A minibinder against a BadM/Rrf2 family transcriptional regulator

The target is a bacterial transcriptional regulator of the BadM/Rrf2 family, or possibly one domain of it.

Target sequence: MRITTRGRYALRATLALARLSMDGSPVSISRLSEKEQISSVFLEQIFFKLRKAGIVESIRGPGGGFKISQPLDQITIKNVLDAAGEGLVLSPCGNIKKSCSHLNDCISYAIWAEATELVNNFFSSMTLGSIIKKYSAQFDNNIASCKD

Starting binder, 64 residues: QYDYPKPQTPEEQKQFLEGNIPDEFIEDIRNSDKDDADFLFSLGYRAYRGNPEIIRRLEEARKQ

A model of the two together, with the target as the first chain:
């Protein structure tokens, strides 16, 4: 299993927005599109989802755009991925909606459930603030090494 | 605004399609209130340009 392009771009776009809007100024879609090489249409869809999740807010009018709506240390990587619709489940049976005694007795299901919880807990332990602080030198040099 | 937004390049459209299955995008329209559905329709119209079957499905979803 892998993270989809939407999840990867949502994370990249949100990190770029957080860094570029740290002075409180909104950042336009066109500026983000140029900086991250993500199409404007794709960014509009991503930020629509992030706005519905309360991660970003839109500012209308001239000089408008988007900015982060919460303190950076309160927004986890899991929050961003969830908002983009990236459900991280390692097993086909991990989100079974029906009750089944075979699923409860299946050792394979238990293994995948534990691994899924570890992955989700990992992304919940990382915030936009902690990531920007940890990698500040790379952001200052404007090195976009990941193409996704 | 005064100018029509630039259409996506083929590479930009491919990028969007890799992250957005049409069925999921259409369902987002159906699950949205009127203002959000209108926004998503306008977005999808630009994103799926050149595919009249998808455009038709967007139009149907918007009117629900």
């Amino acid at each position: 299993m892998r993270i989809t392009t939407r999840g990867r771009y949502a994370l990249r776009a949100t990190l770029a927005l957080a860094r570029l809007s740290m002075d409180g100024s909104p950042v336009s879609i066109s500026r983000l599109s140029e900086k991250e090489q993500i199409s404007s249409v794709f960014l509009e869809q991503i930020f629509f989802k992030l706005r519905k999740a309360g991660i970003v807010e839109s500012i209308r009018g001239p000089g408008g755009g988007f900015k982060i709506s919460q303190p950076l240390d309160q927004i986890t990587i899991k929050n961003v991925l969830d908002a983009a619709g990236e459900g991280l489940v390692l097993s086909p049976c991990g989100n079974i909606k029906k009750s089944c005694s075979h699923l409860n007795d299946c050792i394979s299901y238990a293994i995948w459930a534990e691994a899924t919880e570890l992955v989700n807990n990992f992304f919940s332990s990382m915030t936009l603030g902690s990531i920007i602080k940890k990698y500040s030198a790379q952001f200052d040099n404007n090195i976009a090494s990941c193409k996704d | 605004q005064y100018d029509y937004p630039k259409p996506q390049t083929p590479e930009e459209q491919k990028q969007f399609l890799e992250g957005n299955i049409p069925d999921e995008f259409i369902e987002d329209i159906r699950n949205s209130d009127k203002d959000d559905a209108d926004f998503l329709f306008s977005l999808g119209y630009r994103a799926y340009r050149g595919n009249p079957e998808i455009i038709r499905r967007l139009e149907e979803a918007r009117k629900q």

The site spans two stretches of the target. One includes loop residues R2 and T4 and helical T5, R6, R8 and Y9. The other runs from loop residue S39 into a helix bearing V41, F42, E44, Q45, F48, K49 and K52. All structures and binding effects described here come from computer prediction, and none is measured. Every swap is made in the binder, and each variant is compared with the working design, the best so far.

1. E12D and F16W, both in helix 1, improve predicted binding. Binder position 12 still rests against target S39, while tryptophan keeps the phenylalanine's contacts with target V41 and F42 and also reaches Q45. The larger ring plausibly covers this surface better, although the swaps are not separated. Binder Q8 loses its hydrogen bond to S39. This variant becomes the working design.

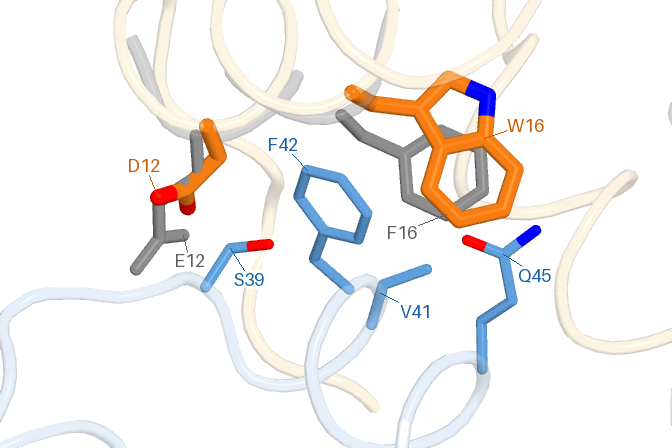
F16W and E12D near target S39, V41, F42 and Q45, with old side chains gray, new ones orange and target residues blue. The close-ups each come from a single predicted structure, whose polar contacts are dashed; the text counts only contacts that most of the models share.

2. With D12P, L40F and L43P, predicted binding is greatly reduced, and no reliable pose emerges. The original residues touch target S39, F48 and the V41/E44/Q45 patch, respectively. Prolines in helices 1 and 3 may disturb the backbone that presents these contacts.

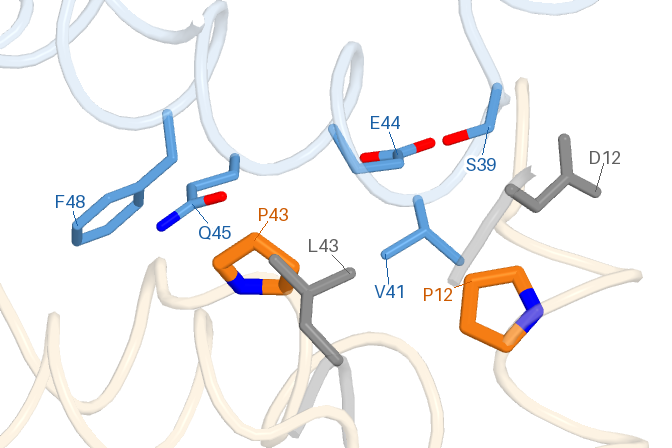
L43P and D12P near target S39, V41, E44, Q45 and F48.

3. D28E, in helix 2, improves predicted binding. Both acids form a salt bridge with target K49, and glutamate's extra carbon may let the charges meet more comfortably. Elsewhere, binder E18 now lies against target T5. The swap is carried forward.

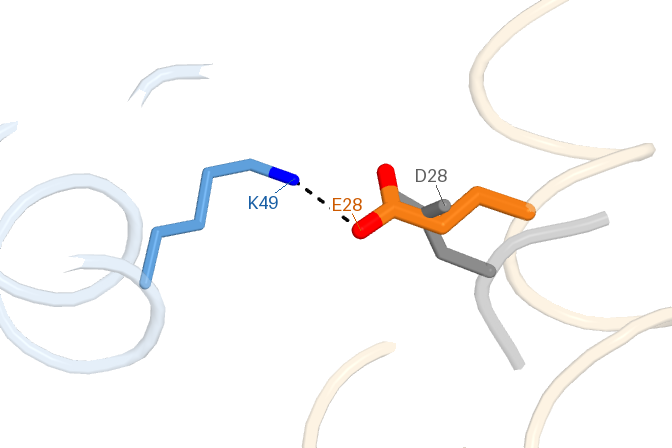
D28E beside target K49.

4. Predicted binding is improved by D12E and E18D in helix 1, together with I21L in the following loop. Where binder E18 only leaned on target T5, D18 adds hydrogen bonds to its side chain and backbone and a salt bridge to target R2. Position 12 stays against target S39, and position 21 has no steady contact with either side chain. Binder Q8 regains its bond to S39, while binder Q15 loses contact with target F42 and the backbone at Q37 and S39. The new polar network is a likely contributor, and all three swaps enter the working design.

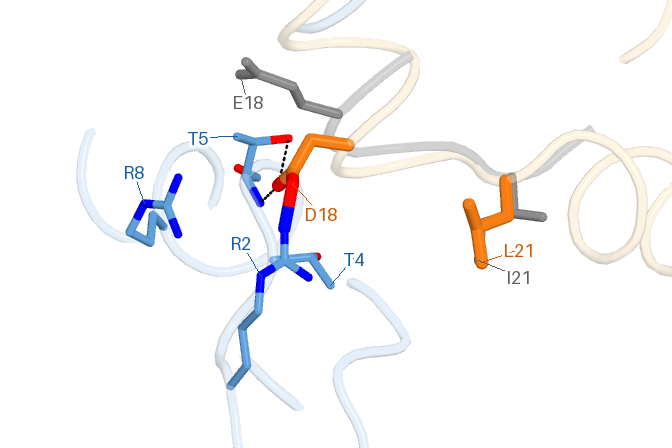
E18D and I21L near target R2, T4, T5 and R8.

5. N20L in the loop and F25N in helix 2 sharply reduce predicted binding, leaving the pose uncertain. Leucine cannot replace the hydrogen bond from binder N20 to target Q45. Binder F25 only grazes Q45, but its ring might also support the binder's fold.

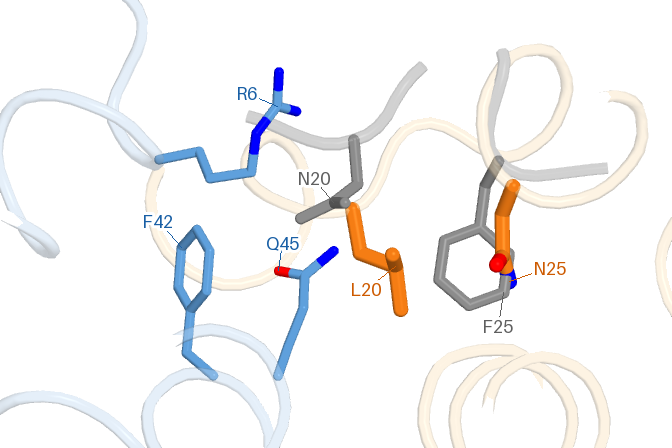
N20L and F25N overlaid on the earlier pose, near target R6, F42 and Q45.

6. L43N, in helix 3, greatly reduces predicted binding. Leucine nestles against target V41, E44 and Q45, whereas asparagine hydrogen-bonds to E44 and the V41 backbone and still touches Q45. The pose shifts: binder F25 settles onto Q45, but binder Q8 loses its bond to target S39, and binder D18 its links to target R2 and the T5 backbone. New hydrogen bonds apparently cannot make up for leucine's nonpolar fit.

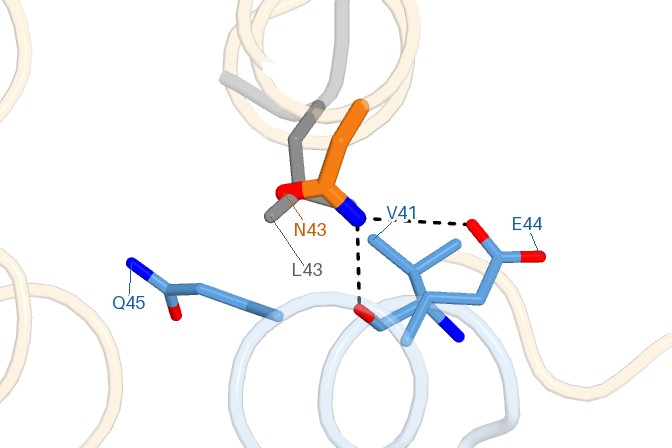
L43N among target V41, E44 and Q45.

7. R46H, also in helix 3, leaves predicted binding much reduced, with no dependable pose. Arginine forms a salt bridge with target E44. Histidine is shorter and mostly neutral, so it probably cannot sustain that pairing.

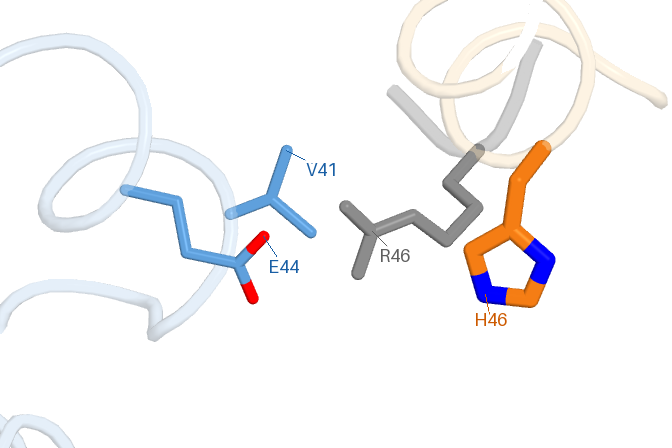
R46H overlaid on the earlier pose, near target V41 and E44.

8. The reversal D18E strongly reduces predicted binding. Glutamate keeps a hydrogen bond to target T5 but loses the packing against it, the bond to its backbone and the salt bridge to target R2. With charge unchanged, side-chain length appears decisive, which supports a role for D18 in the gain of variant 4.

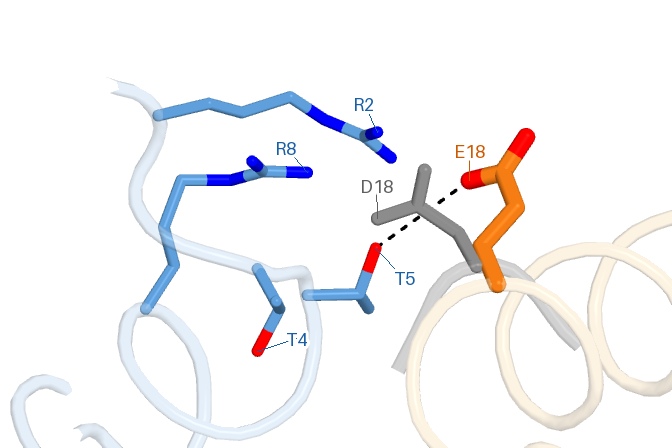
D18E near target R2, T4, T5 and R8.

9. Under E12A, F39L and R46Q, predicted binding is heavily reduced and the binder cannot be placed with confidence. Alanine offers less surface to target S39, leucine removes the helix 3 ring lying on target E44 and F48, and glutamine lacks the charge that pairs with E44. Any of these could contribute.

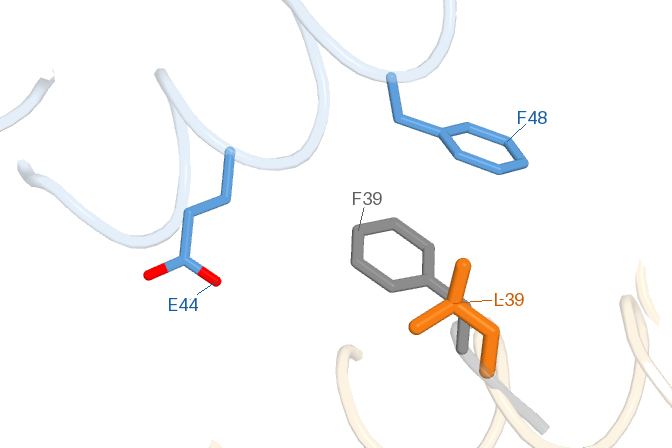
F39L overlaid on the earlier pose, beside target E44 and F48.

10. Q15M, G19F and F39E greatly reduce predicted binding, and no clear pose results. In helix 1, binder Q15 hydrogen-bonds to target Y9, a bond methionine is poorly equipped to make. The backbone of binder G19 bonds to target T5 and R6, a close approach that a ring could obstruct. Glutamate at 39 would also bring negative charge near target E44.

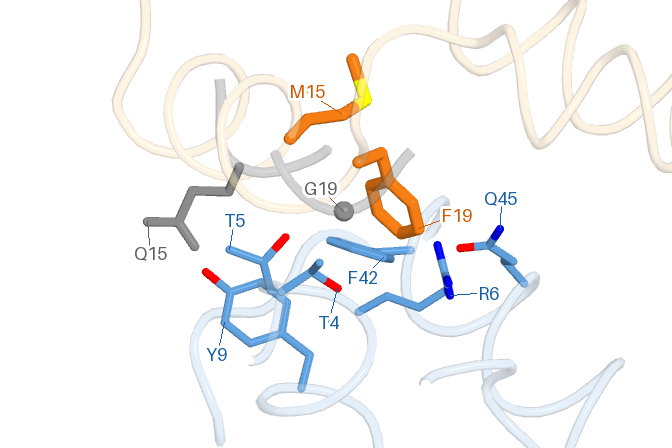
G19F and Q15M overlaid on the earlier pose, near target T5, R6, Y9, F42 and Q45.

11. Predicted binding is steeply reduced by F25P, E28R and F39H, with the pose unresolved. Proline may distort helix 2, arginine puts a like charge opposite target K49 in place of a salt bridge, and histidine offers target F48 a more polar ring. Their separate effects are unknown.

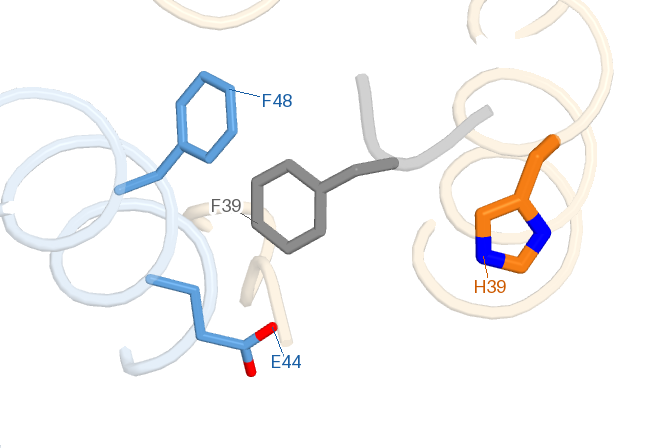
F39H overlaid on the earlier pose, beside target E44 and F48.

12. N20F alone greatly reduces predicted binding and yields no trustworthy pose. Phenylalanine cannot make the asparagine's hydrogen bond to target Q45 and may also crowd the loop. Loss of that amide could explain part of variant 5 as well.

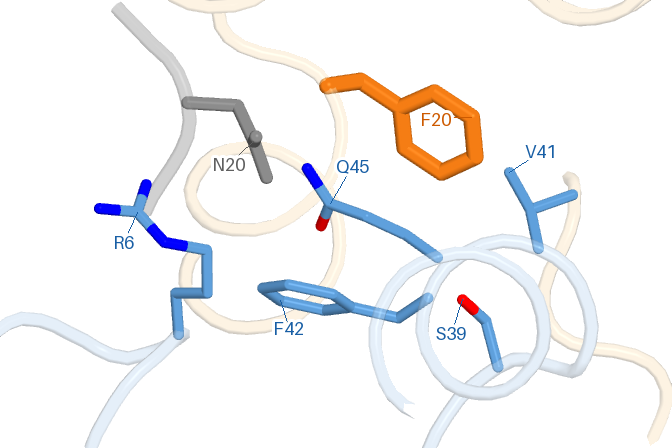
N20F overlaid on the earlier pose, near target R6, V41, F42 and Q45.

13. Combining W16F, N20F and D36F leaves predicted binding far reduced and the placement uncertain. The variant shrinks the ring on target V41, F42 and Q45, and removes the helix 3 acid that pairs with target K52. Since N20F is damaging by itself, little can be inferred about the other swaps.

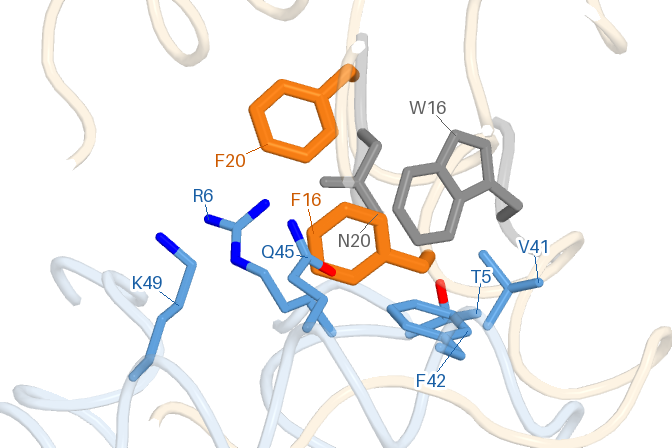
W16F and N20F overlaid on the earlier pose, near target T5, R6, V41, F42 and Q45.

14. E12N with L43R strongly reduces predicted binding, without a settled pose. Asparagine shortens and neutralizes the side chain beside target S39. Arginine could in principle pair with target E44, but its long, charged side chain may fit poorly where leucine meets target V41.

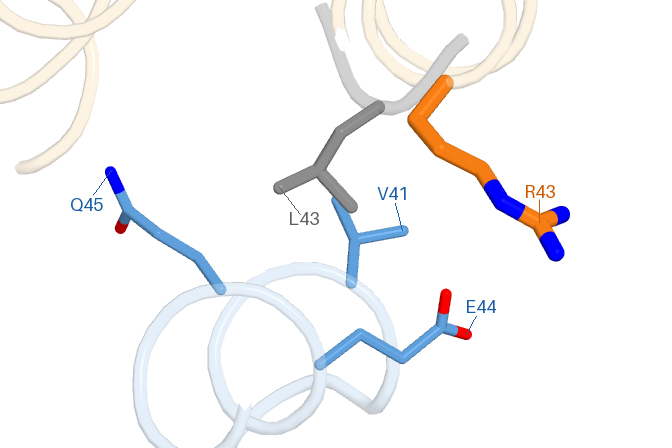
L43R overlaid on the earlier pose, among target V41, E44 and Q45.

15. Predicted binding is greatly reduced by N20D, L43V and R46K, and no convincing pose is found. Each swap is conservative, yet aspartate loses the amide donor facing target Q45, valine has less reach toward target V41, and lysine lacks arginine's forked head for target E44. Similar chemistry may not preserve the geometry, though no single swap can be blamed.

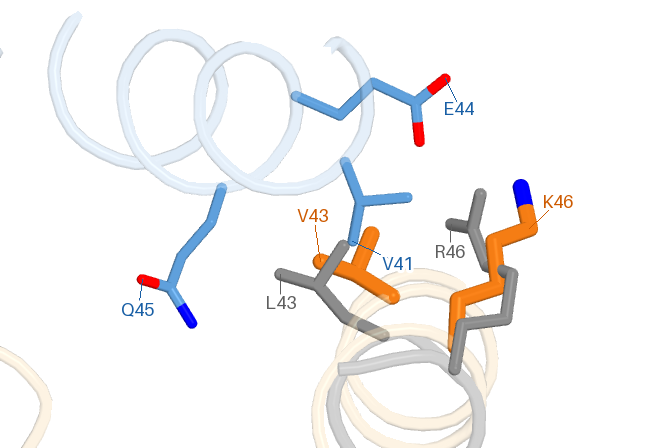
L43V and R46K near target V41, E44 and Q45.

16. L43H on its own sharply reduces predicted binding and leaves the pose in doubt. A flat, polar ring replaces the branched hydrocarbon against target V41, E44 and Q45. As with asparagine, the result suggests that this patch favors leucine's shape and nonpolar surface.

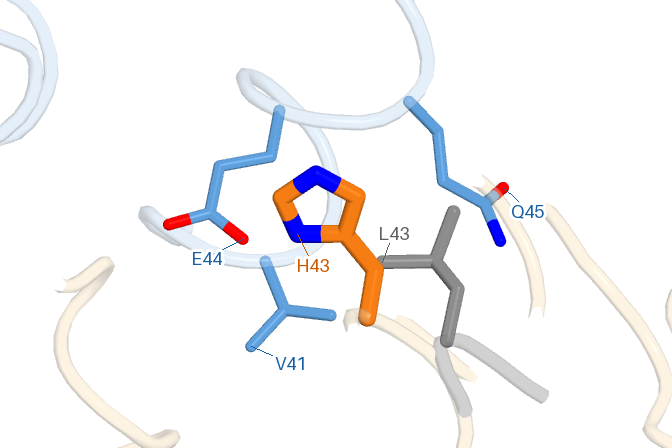
L43H among target V41, E44 and Q45.

17. With E12T, D36P and L43Q, predicted binding is again much reduced, and no reliable pose appears. Threonine alters the contact with target S39, proline removes the charge facing target K52, and glutamine puts another polar group at binder position 43. That last swap fits the earlier pattern but is not isolated here.

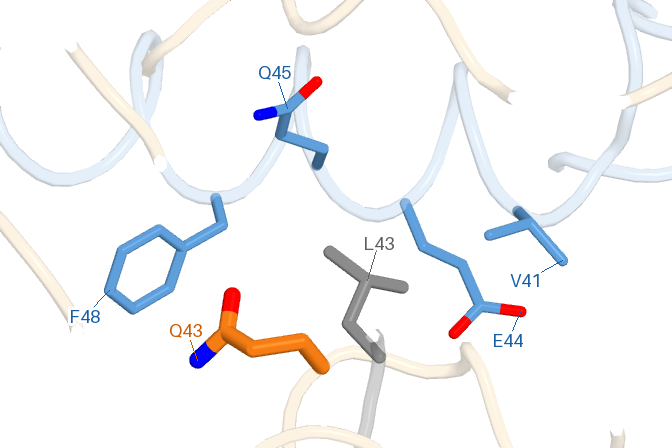
L43Q overlaid on the earlier pose, near target V41, E44, Q45 and F48.

18. D36V and A47V, both in helix 3, greatly reduce predicted binding, with no secure placement. Binder D36 lies against target F48 and pairs with target K52, and valine cannot keep that salt bridge. Binder A47 only brushes target V41, so the contacts do not show whether added bulk there matters.

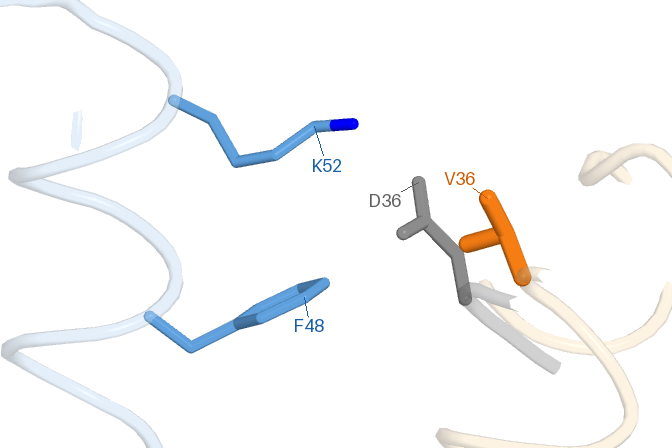
D36V overlaid on the earlier pose, beside target F48 and K52.

The best design overall is variant 4, which carries F16W, E18D, I21L and D28E, with E12 restored. Its predicted binding is greatly improved over the start, and its interface is modelled with confidence.

Final sequence: QYDYPKPQTPEEQKQWLDGNLPDEFIEEIRNSDKDDADFLFSLGYRAYRGNPEIIRRLEEARKQ

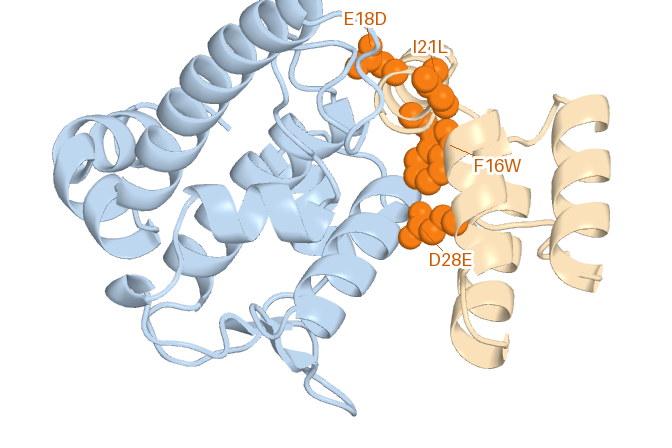
The final complex, with the target pale blue, the binder pale orange and side chains that differ from the start as orange spheres.

The predictions favor a nonpolar center surrounded by precisely placed polar groups. At the center, binder L43 fits target V41, E44 and Q45, W16 covers V41, F42 and Q45, and F39 and L40 lie on F48. Around it, single swaps support a short acid at binder position 18 for target R2 and T5, asparagine at 20 for Q45, the longer acid at 28 for K49, and arginine at 46 for E44. The modelled interface also uses binder D36 against target K52, Q15 against Y9, Q8 and E12 against S39, and the G19 backbone against T5 and R6, although these positions, like 16, 39 and 40, are never varied alone.

The clearest things to avoid, by these predictions, are polar replacements for L43, a longer acid at 18, a bulky nonpolar ring at 20 and histidine at 46. Helical prolines, bulk at 19, positive charge at 28 and loss of the acid at 36 also look unfavorable, but only on the evidence of combined swaps.